# Reading an antibody interface, change by change

The target is a YlxR domain-containing protein from Chloroflexota, possibly a single domain of it.

Target sequence: MMSPKHIPLRTCVQCRQVKPKRELVRVVRSPQGTVEVDERGKAAGRGAYLCRNRVCWERALAGDRLGHALEIKISATDRERLAEYSCRFPAVEQEPADREKGERAAALAES

Starting antibody Fv: VH: EVQLVESGGGLVQPGGSLRLSCAASGFKFDDYSMNWVRQAPGKGLEWVSYIHWTGAFSYYADSVKGRFTISRDNAKNSLYLQMNSLRAEDTAVYYCARGERLEELLLGGKPFSYWGQGTLVTVSS VL: DIVMTQSPLSLPVTPGEPASISCRSSQSLLLSNGYSYLDWYLQKPGQSPQLLIYLASNRASGVPDRFSGSGSGTDFTLKISRVEAEDVGVYYCMQSIQDYTFGQGTRLEIK

This is the structural model for those sequences.
């Protein structure tokens, strides 16, 4: 019989589903007012979580929920950085061309 | 070779409307974010608007928000700027500019490595 | 809002001599990824702007090695080791850490 495992849970700011923390990405408002991905979960500042799927990111970047959660008006350039990061995730109803763009953008972003 | 050609500039009265176009060639248009940047006569450069390569996200300088609409048609390799409620201070040469994709690790805030020749918009009675 | 301040605004230079242009931002342009989001452009008389330097110090393709950029955070410098007649025009710095803001420009003239 396997022992129970402790799984930290967080809520996606966009779709509001509760998921294991590792299935989410933390986005943080830095002390300088930039909005950045916090891959290690350790960055200082106010944070919010998004699912590892492109639909949640696209909706978050088009709408107000992420900015409201971070208590900041997110700049166009921060939105561009976040949008490019999100290309690494598949869409829920992904077209083959979108997957190819996401894989290319993710490879660029991981360097 | 990368080319960006703006068109649609002209003389228009205050309160009027004008639609600018930018025809792109020599690169895969739907891989790149696009921008409009303007320059009033004898003045410096001012960023106007951004559009994501999918067309899903658009952002505007405060000076034009609510009056200007950026759009793109990736099937036609074309970028557009619809300008409504024009004011004298909108008089400028308008450039389309391509946000450069850098292969390294850069996310967002890209340099504008290719610019069109510009199209002049004059807003005057 | 980030303010970009260039100095000098007018720079007369004798051909063959060095030139130096300063750009200062009201806030740090250094992002957590280690890059400073500062670019330099040249607009020659009657022409569109052209990119010279990106990310503070990287020369764009085709830019002669007499152009160099330096600086980090808030203070940046563009240097031309030996000014040539073709270098005449207006030089702009631009920040892209929060939206896009250009400096006022520095007019470089031969004399």

Every structure and binding outcome here was predicted by computer, and none was measured.

## Design 1

The starting antibody was the first baseline, and it received H:D31I + H:H52L + H:E104G + L:D99G. (H: and L: mark its heavy and light chains, each numbered sequentially; unprefixed residues are the target's.) L:D99, in CDR-L3, lay against S75 and hydrogen-bonded to A76 and T77. H:H52 grazed A83, while H:D31 and H:E104 had no consistent partner.

Predicted binding was reduced, and no reliable pose emerged. Glycine at L:99 may have loosened the loop and removed a bonding side chain, but the four changes could not be separated.

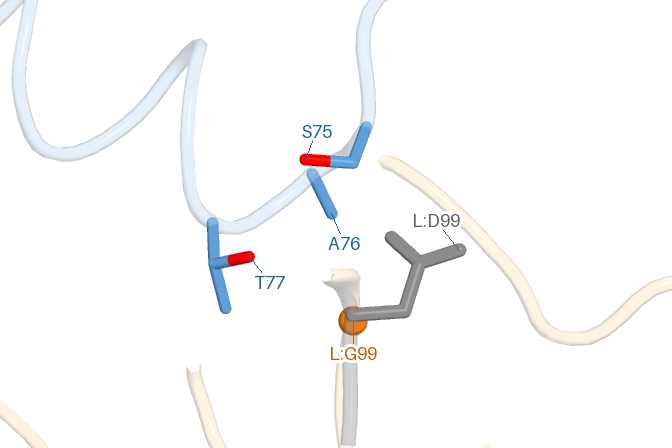
L:D99G is overlaid near S75, A76 and T77, with the old side chain gray, the new one orange and target residues blue. Only one of the repeated predictions is pictured each time, with dashes for its possible hydrogen bonds; the discussion ignores those that don't recur across predictions.

## Design 2

Next came H:F57Y + H:G109T + L:S32G + L:I97P. H:F57, in CDR-H2, rested on E58, L61, A62 and A83. The H:G109 backbone bonded to E80, and L:S32 to E36. L:I97 touched T34 and made backbone hydrogen bonds to T77 and R81.

The calculation strongly disfavored this design and could not place it with confidence. Proline restricts the backbone and lacks an amide hydrogen, so it plausibly disturbed the bonding at L:97, although all four changes struck contact residues.

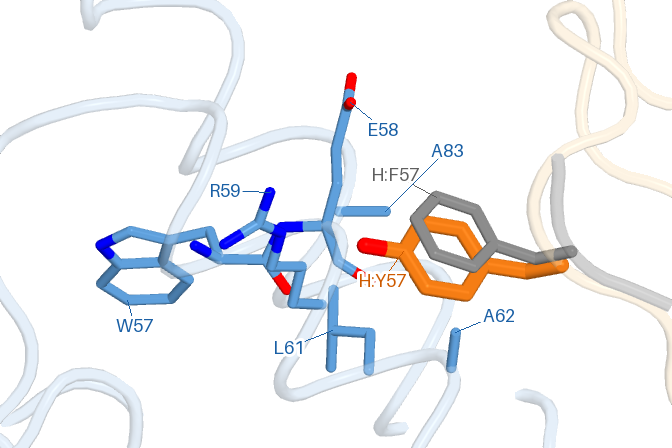
H:F57Y is overlaid beside W57, E58, R59, L61, A62 and A83.

## Design 3

This design combined H:E104K + L:L31V + L:I97L + L:D99G. L:L31, in CDR-L1, sat against T34, E36 and R81. L:I97 and L:D99 held the helix around T77, and H:E104 made no lasting contact.

The modelled interaction got weaker, leaving the pose uncertain. The shorter valine may have lost reach. L:D99G had now appeared in two disfavored designs, but never alone.

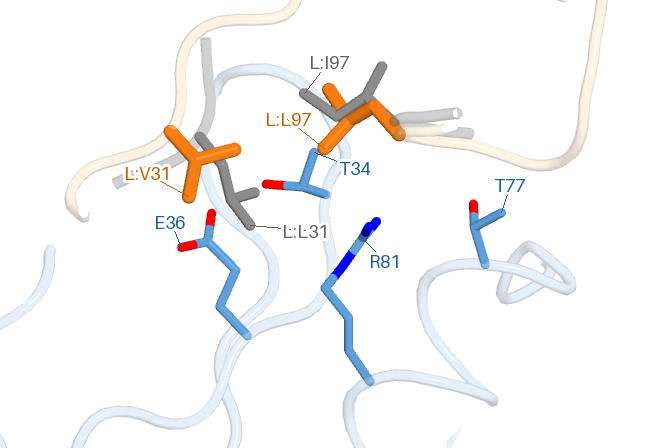
L:I97L and L:L31V are overlaid near T34, E36, T77 and R81.

## Design 4

H:F57L, by itself, replaced the ring that covered E58, L61, A62 and A83.

Predicted binding was sharply reduced, with no dependable pose. Leucine is also hydrophobic, so the broad, flat shape of phenylalanine probably mattered. The earlier tyrosine kept a ring but added a hydroxyl, and its own effect remained unknown.

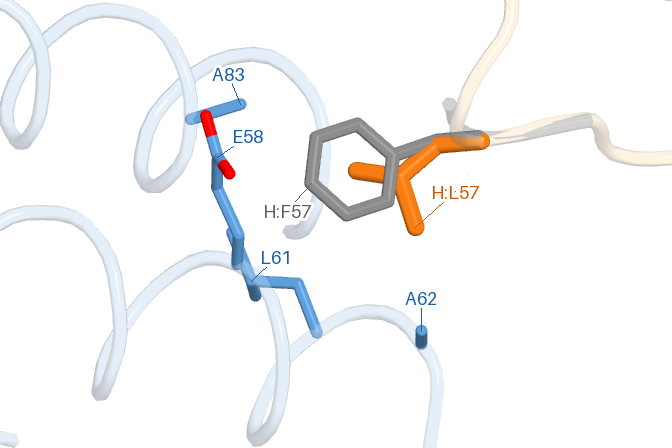
H:F57L is overlaid against E58, L61, A62 and A83.

## Design 5

The changes were H:E103F + H:E104M + L:L31N + L:Y37Q. In CDR-H3, H:E103 brushed S111 and H:E104 had no steady partner. In CDR-L1, L:L31 contacted T34, E36 and R81, and L:Y37 lightly touched R81.

The modelled interaction got much weaker, and the antibody found no convincing placement. Two polar amides beside R81 may have removed useful nonpolar surface, though the heavy-chain changes could also have contributed.

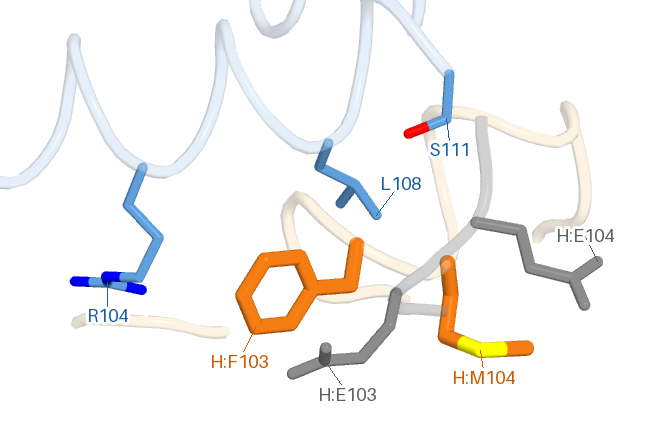
H:E103F and H:E104M are overlaid near R104, L108 and S111.

## Design 6

L:L31D alone put an acid in place of the leucine lying on T34, E36 and R81.

It was heavily disfavored by the calculation, and no trustworthy pose resulted. Aspartate might have paired with R81, but it would also have approached the negative E36. Valine, asparagine and aspartate all offer less nonpolar reach than leucine, which suggested that this position needed that reach.

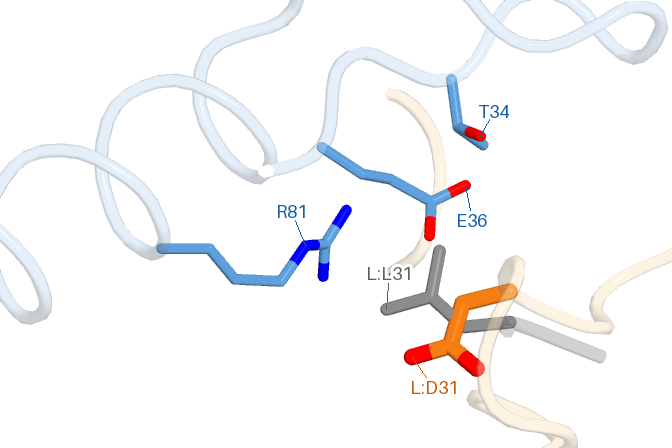
L:L31D is overlaid among T34, E36 and R81.

## Design 7

H:L105A shortened a CDR-H3 residue that had no persistent contact with the target.

Predicted binding was greatly reduced, and the pose became unreliable. The contacts did not explain this. The leucine may have supported the shape of its own loop.

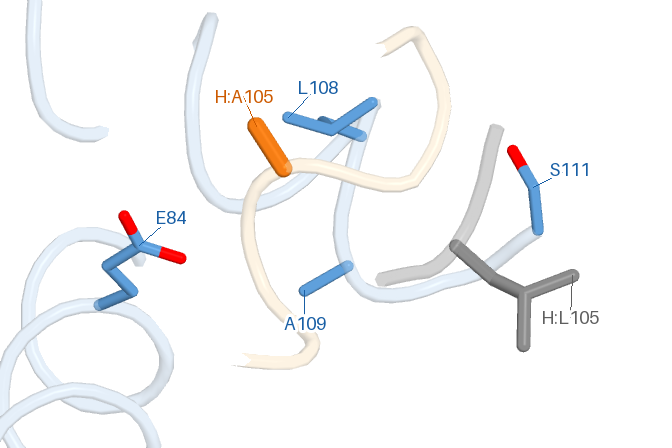
H:L105A is overlaid near E84, L108, A109 and S111.

## Design 8

H:H52F exchanged the CDR-H2 histidine that only just reached A83.

Predicted binding was improved, and this design became the baseline. The pose shifted, and the phenylalanine settled against A83. A larger, nonpolar ring probably suited the alanine methyl group on this helix better than a polar imidazole did.

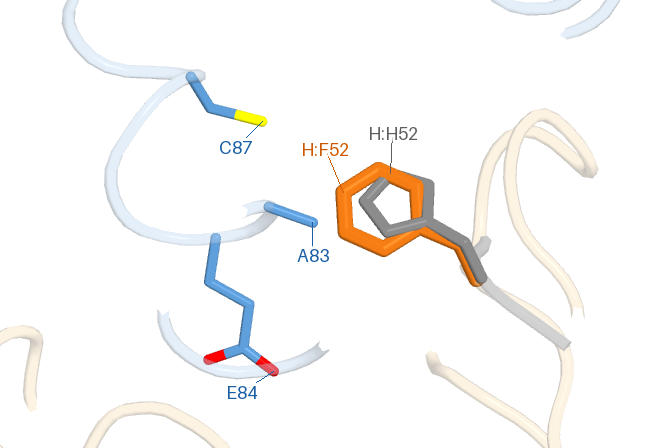
H:H52F is overlaid beside A83, E84 and C87.

## Design 9

The baseline then received H:S33G + H:E103R + L:S96F. H:S33, in CDR-H1, had originally bonded to E80, but neither it nor H:E103 now made a steady contact. L:S96, in CDR-L3, bonded to R81 through its backbone.

The calculation favored the combination, and all three changes were carried forward. H:G33 skimmed E80, H:R103 found no regular partner, and L:F96 kept the bond to R81. These small contact differences did not explain the gain or single out a change.

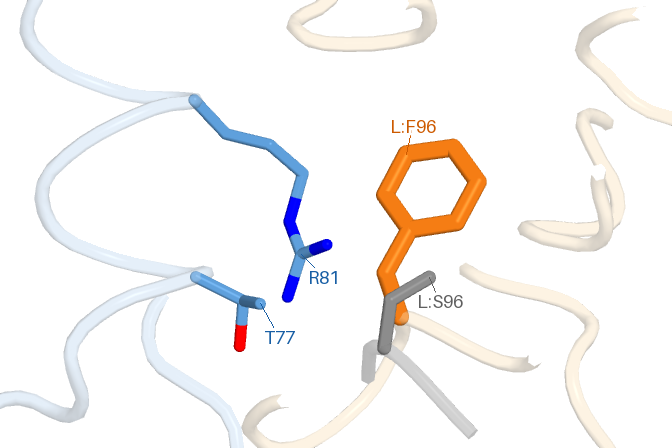
L:S96F is shown with T77 and R81.

## Design 10

H:F52L + H:L102I + H:L106I altered three hydrophobic residues. In the current baseline, H:F52 lay on L61 and R79. Within CDR-H3, H:L106 leaned on E84, and H:L102 had no stable contact.

The modelled interaction got far weaker, and no clear pose survived. Losing the ring was one likely cause. Isoleucine also branches closer to the backbone than leucine, which may have strained the loop.

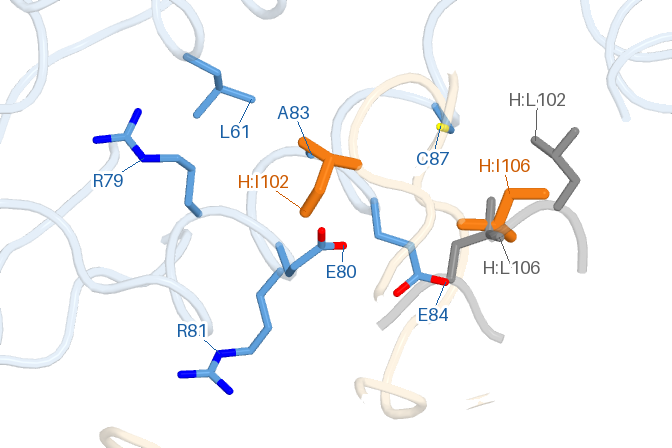
H:L106I and H:L102I are overlaid near L61, R79, E80, R81, A83, E84 and C87.

## Design 11

H:G33P replaced the glycine at the edge of E80.

This change was disfavored by the calculation, even though the proline pressed more closely against E80. Its rigid ring may have constrained CDR-H1 or crowded the carboxylate without offering a hydrogen bond. Closer contact was not enough.

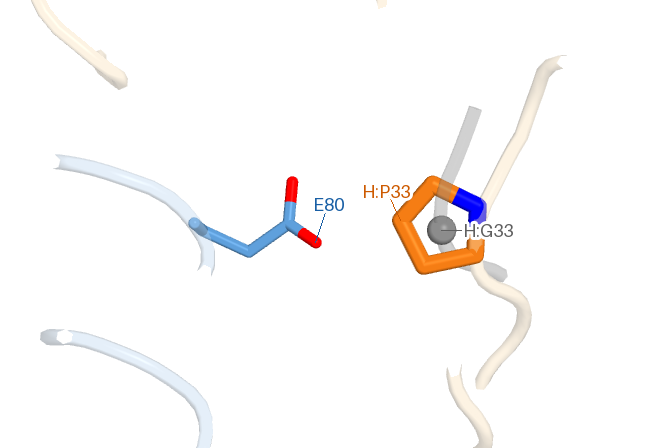
H:G33P is shown next to E80.

## Design 12

H:F52L, now alone, removed the ring lying on L61 and R79.

Predicted binding was reduced. The leucine touched A83 instead. H:Y59 lost its contact with S75 and its bond to the I74 backbone, and L:L31 lost R81. H:W53 gained contact with E84 and H:L107 a backbone bond to R81, but H:K65 approached the similarly charged K73.

With both histidine and leucine faring worse than phenylalanine, H:52 appeared to need a side chain that was both aromatic and nonpolar, perhaps to seat the surrounding loop.

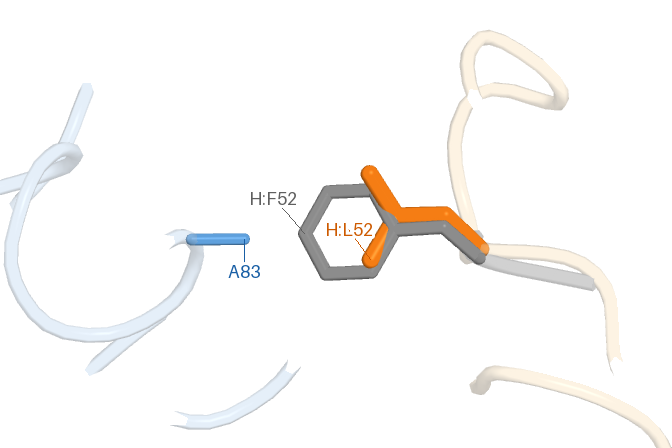
H:F52L is overlaid next to A83.

## Design 13

Here the changes were H:R103S + L:S32F + L:F96W + L:D99E. H:R103 had no consistent partner, and L:S32 hydrogen-bonded to E36, partly through its backbone. L:F96 made a backbone bond to R81. L:D99 bonded to the A76 backbone and, through its own backbone, to T77.

The modelled interaction got stronger, making this the new baseline. L:F32 kept the backbone bond to E36 and spread over V28, E36 and A43. L:W96 kept its bond while adding contact with T77 and R81. L:E99 preserved both bonds, H:S103 had no steady contact, and L:L31 lost T34. The two larger side chains probably buried more surface without sacrificing backbone bonds, though neither was tested alone.

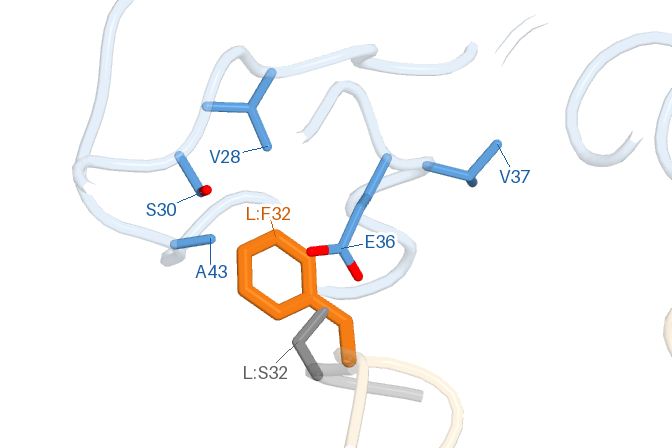
L:S32F is shown with V28, S30, E36, V37 and A43.

## Design 14

L:Y100I replaced the CDR-L3 tyrosine resting on T77.

The calculation disfavored it by a wide margin. Isoleucine still touched T77, but L:I97 lost its backbone bond to that residue, and L:E99 lost its bonds to A76 and T77. Only L:Q98 gained one, to T77. The tyrosine had probably held the loop in position for its neighbors to bond.

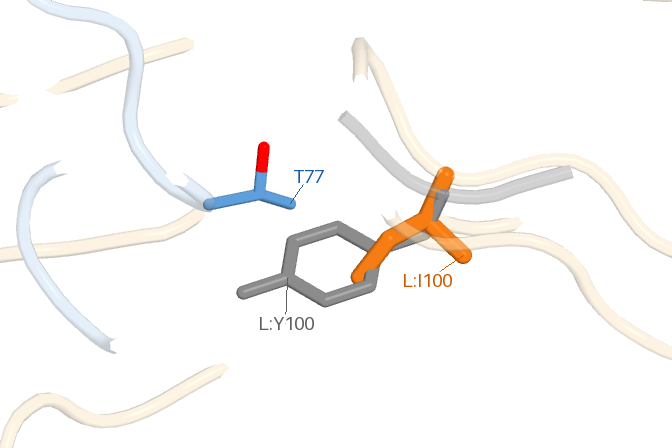
L:Y100I is overlaid beside T77.

## What the target wants

Design 13 was the best overall, with a confidently modelled interface and predicted binding greatly improved over the start. Its net changes were H:S33G + H:H52F + H:E103S + L:S32F + L:S96W + L:D99E.

Final sequence: VH: EVQLVESGGGLVQPGGSLRLSCAASGFKFDDYGMNWVRQAPGKGLEWVSYIFWTGAFSYYADSVKGRFTISRDNAKNSLYLQMNSLRAEDTAVYYCARGERLSELLLGGKPFSYWGQGTLVTVSS VL: DIVMTQSPLSLPVTPGEPASISCRSSQSLLLFNGYSYLDWYLQKPGQSPQLLIYLASNRASGVPDRFSGSGSGTDFTLKISRVEAEDVGVYYCMQWIQEYTFGQGTRLEIK

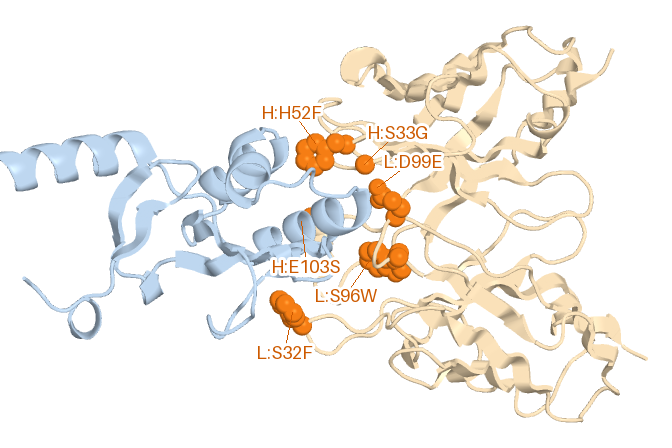
The final complex shows the target in pale blue, the antibody in pale orange and side chains differing from the start as orange spheres.

The predictions favored an aromatic CDR-H2 against the target's helices. Phenylalanines at H:52 and H:57 together covered L61, A62, G63 and R79, while H:Y50 bonded to E80 and H:Y59 to I74 and R79. Nearby, the backbones of H:G108 and H:G109 bonded to E84.

On the light chain, they favored leucine at L:31, against E36 and R81, and tyrosine at L:100, against T77. Aromatics at L:32 and L:96 were favored as part of a group. Backbone bonds from L:96, L:97 and L:99 to T77 and R81 appeared worth preserving.

The calculation disfavored aliphatic replacements for the rings at H:52, H:57 and L:100, an acid at L:31, and proline at H:33. It also disfavored trimming H:L105, so even a residue with no steady target contact could not be assumed free to change.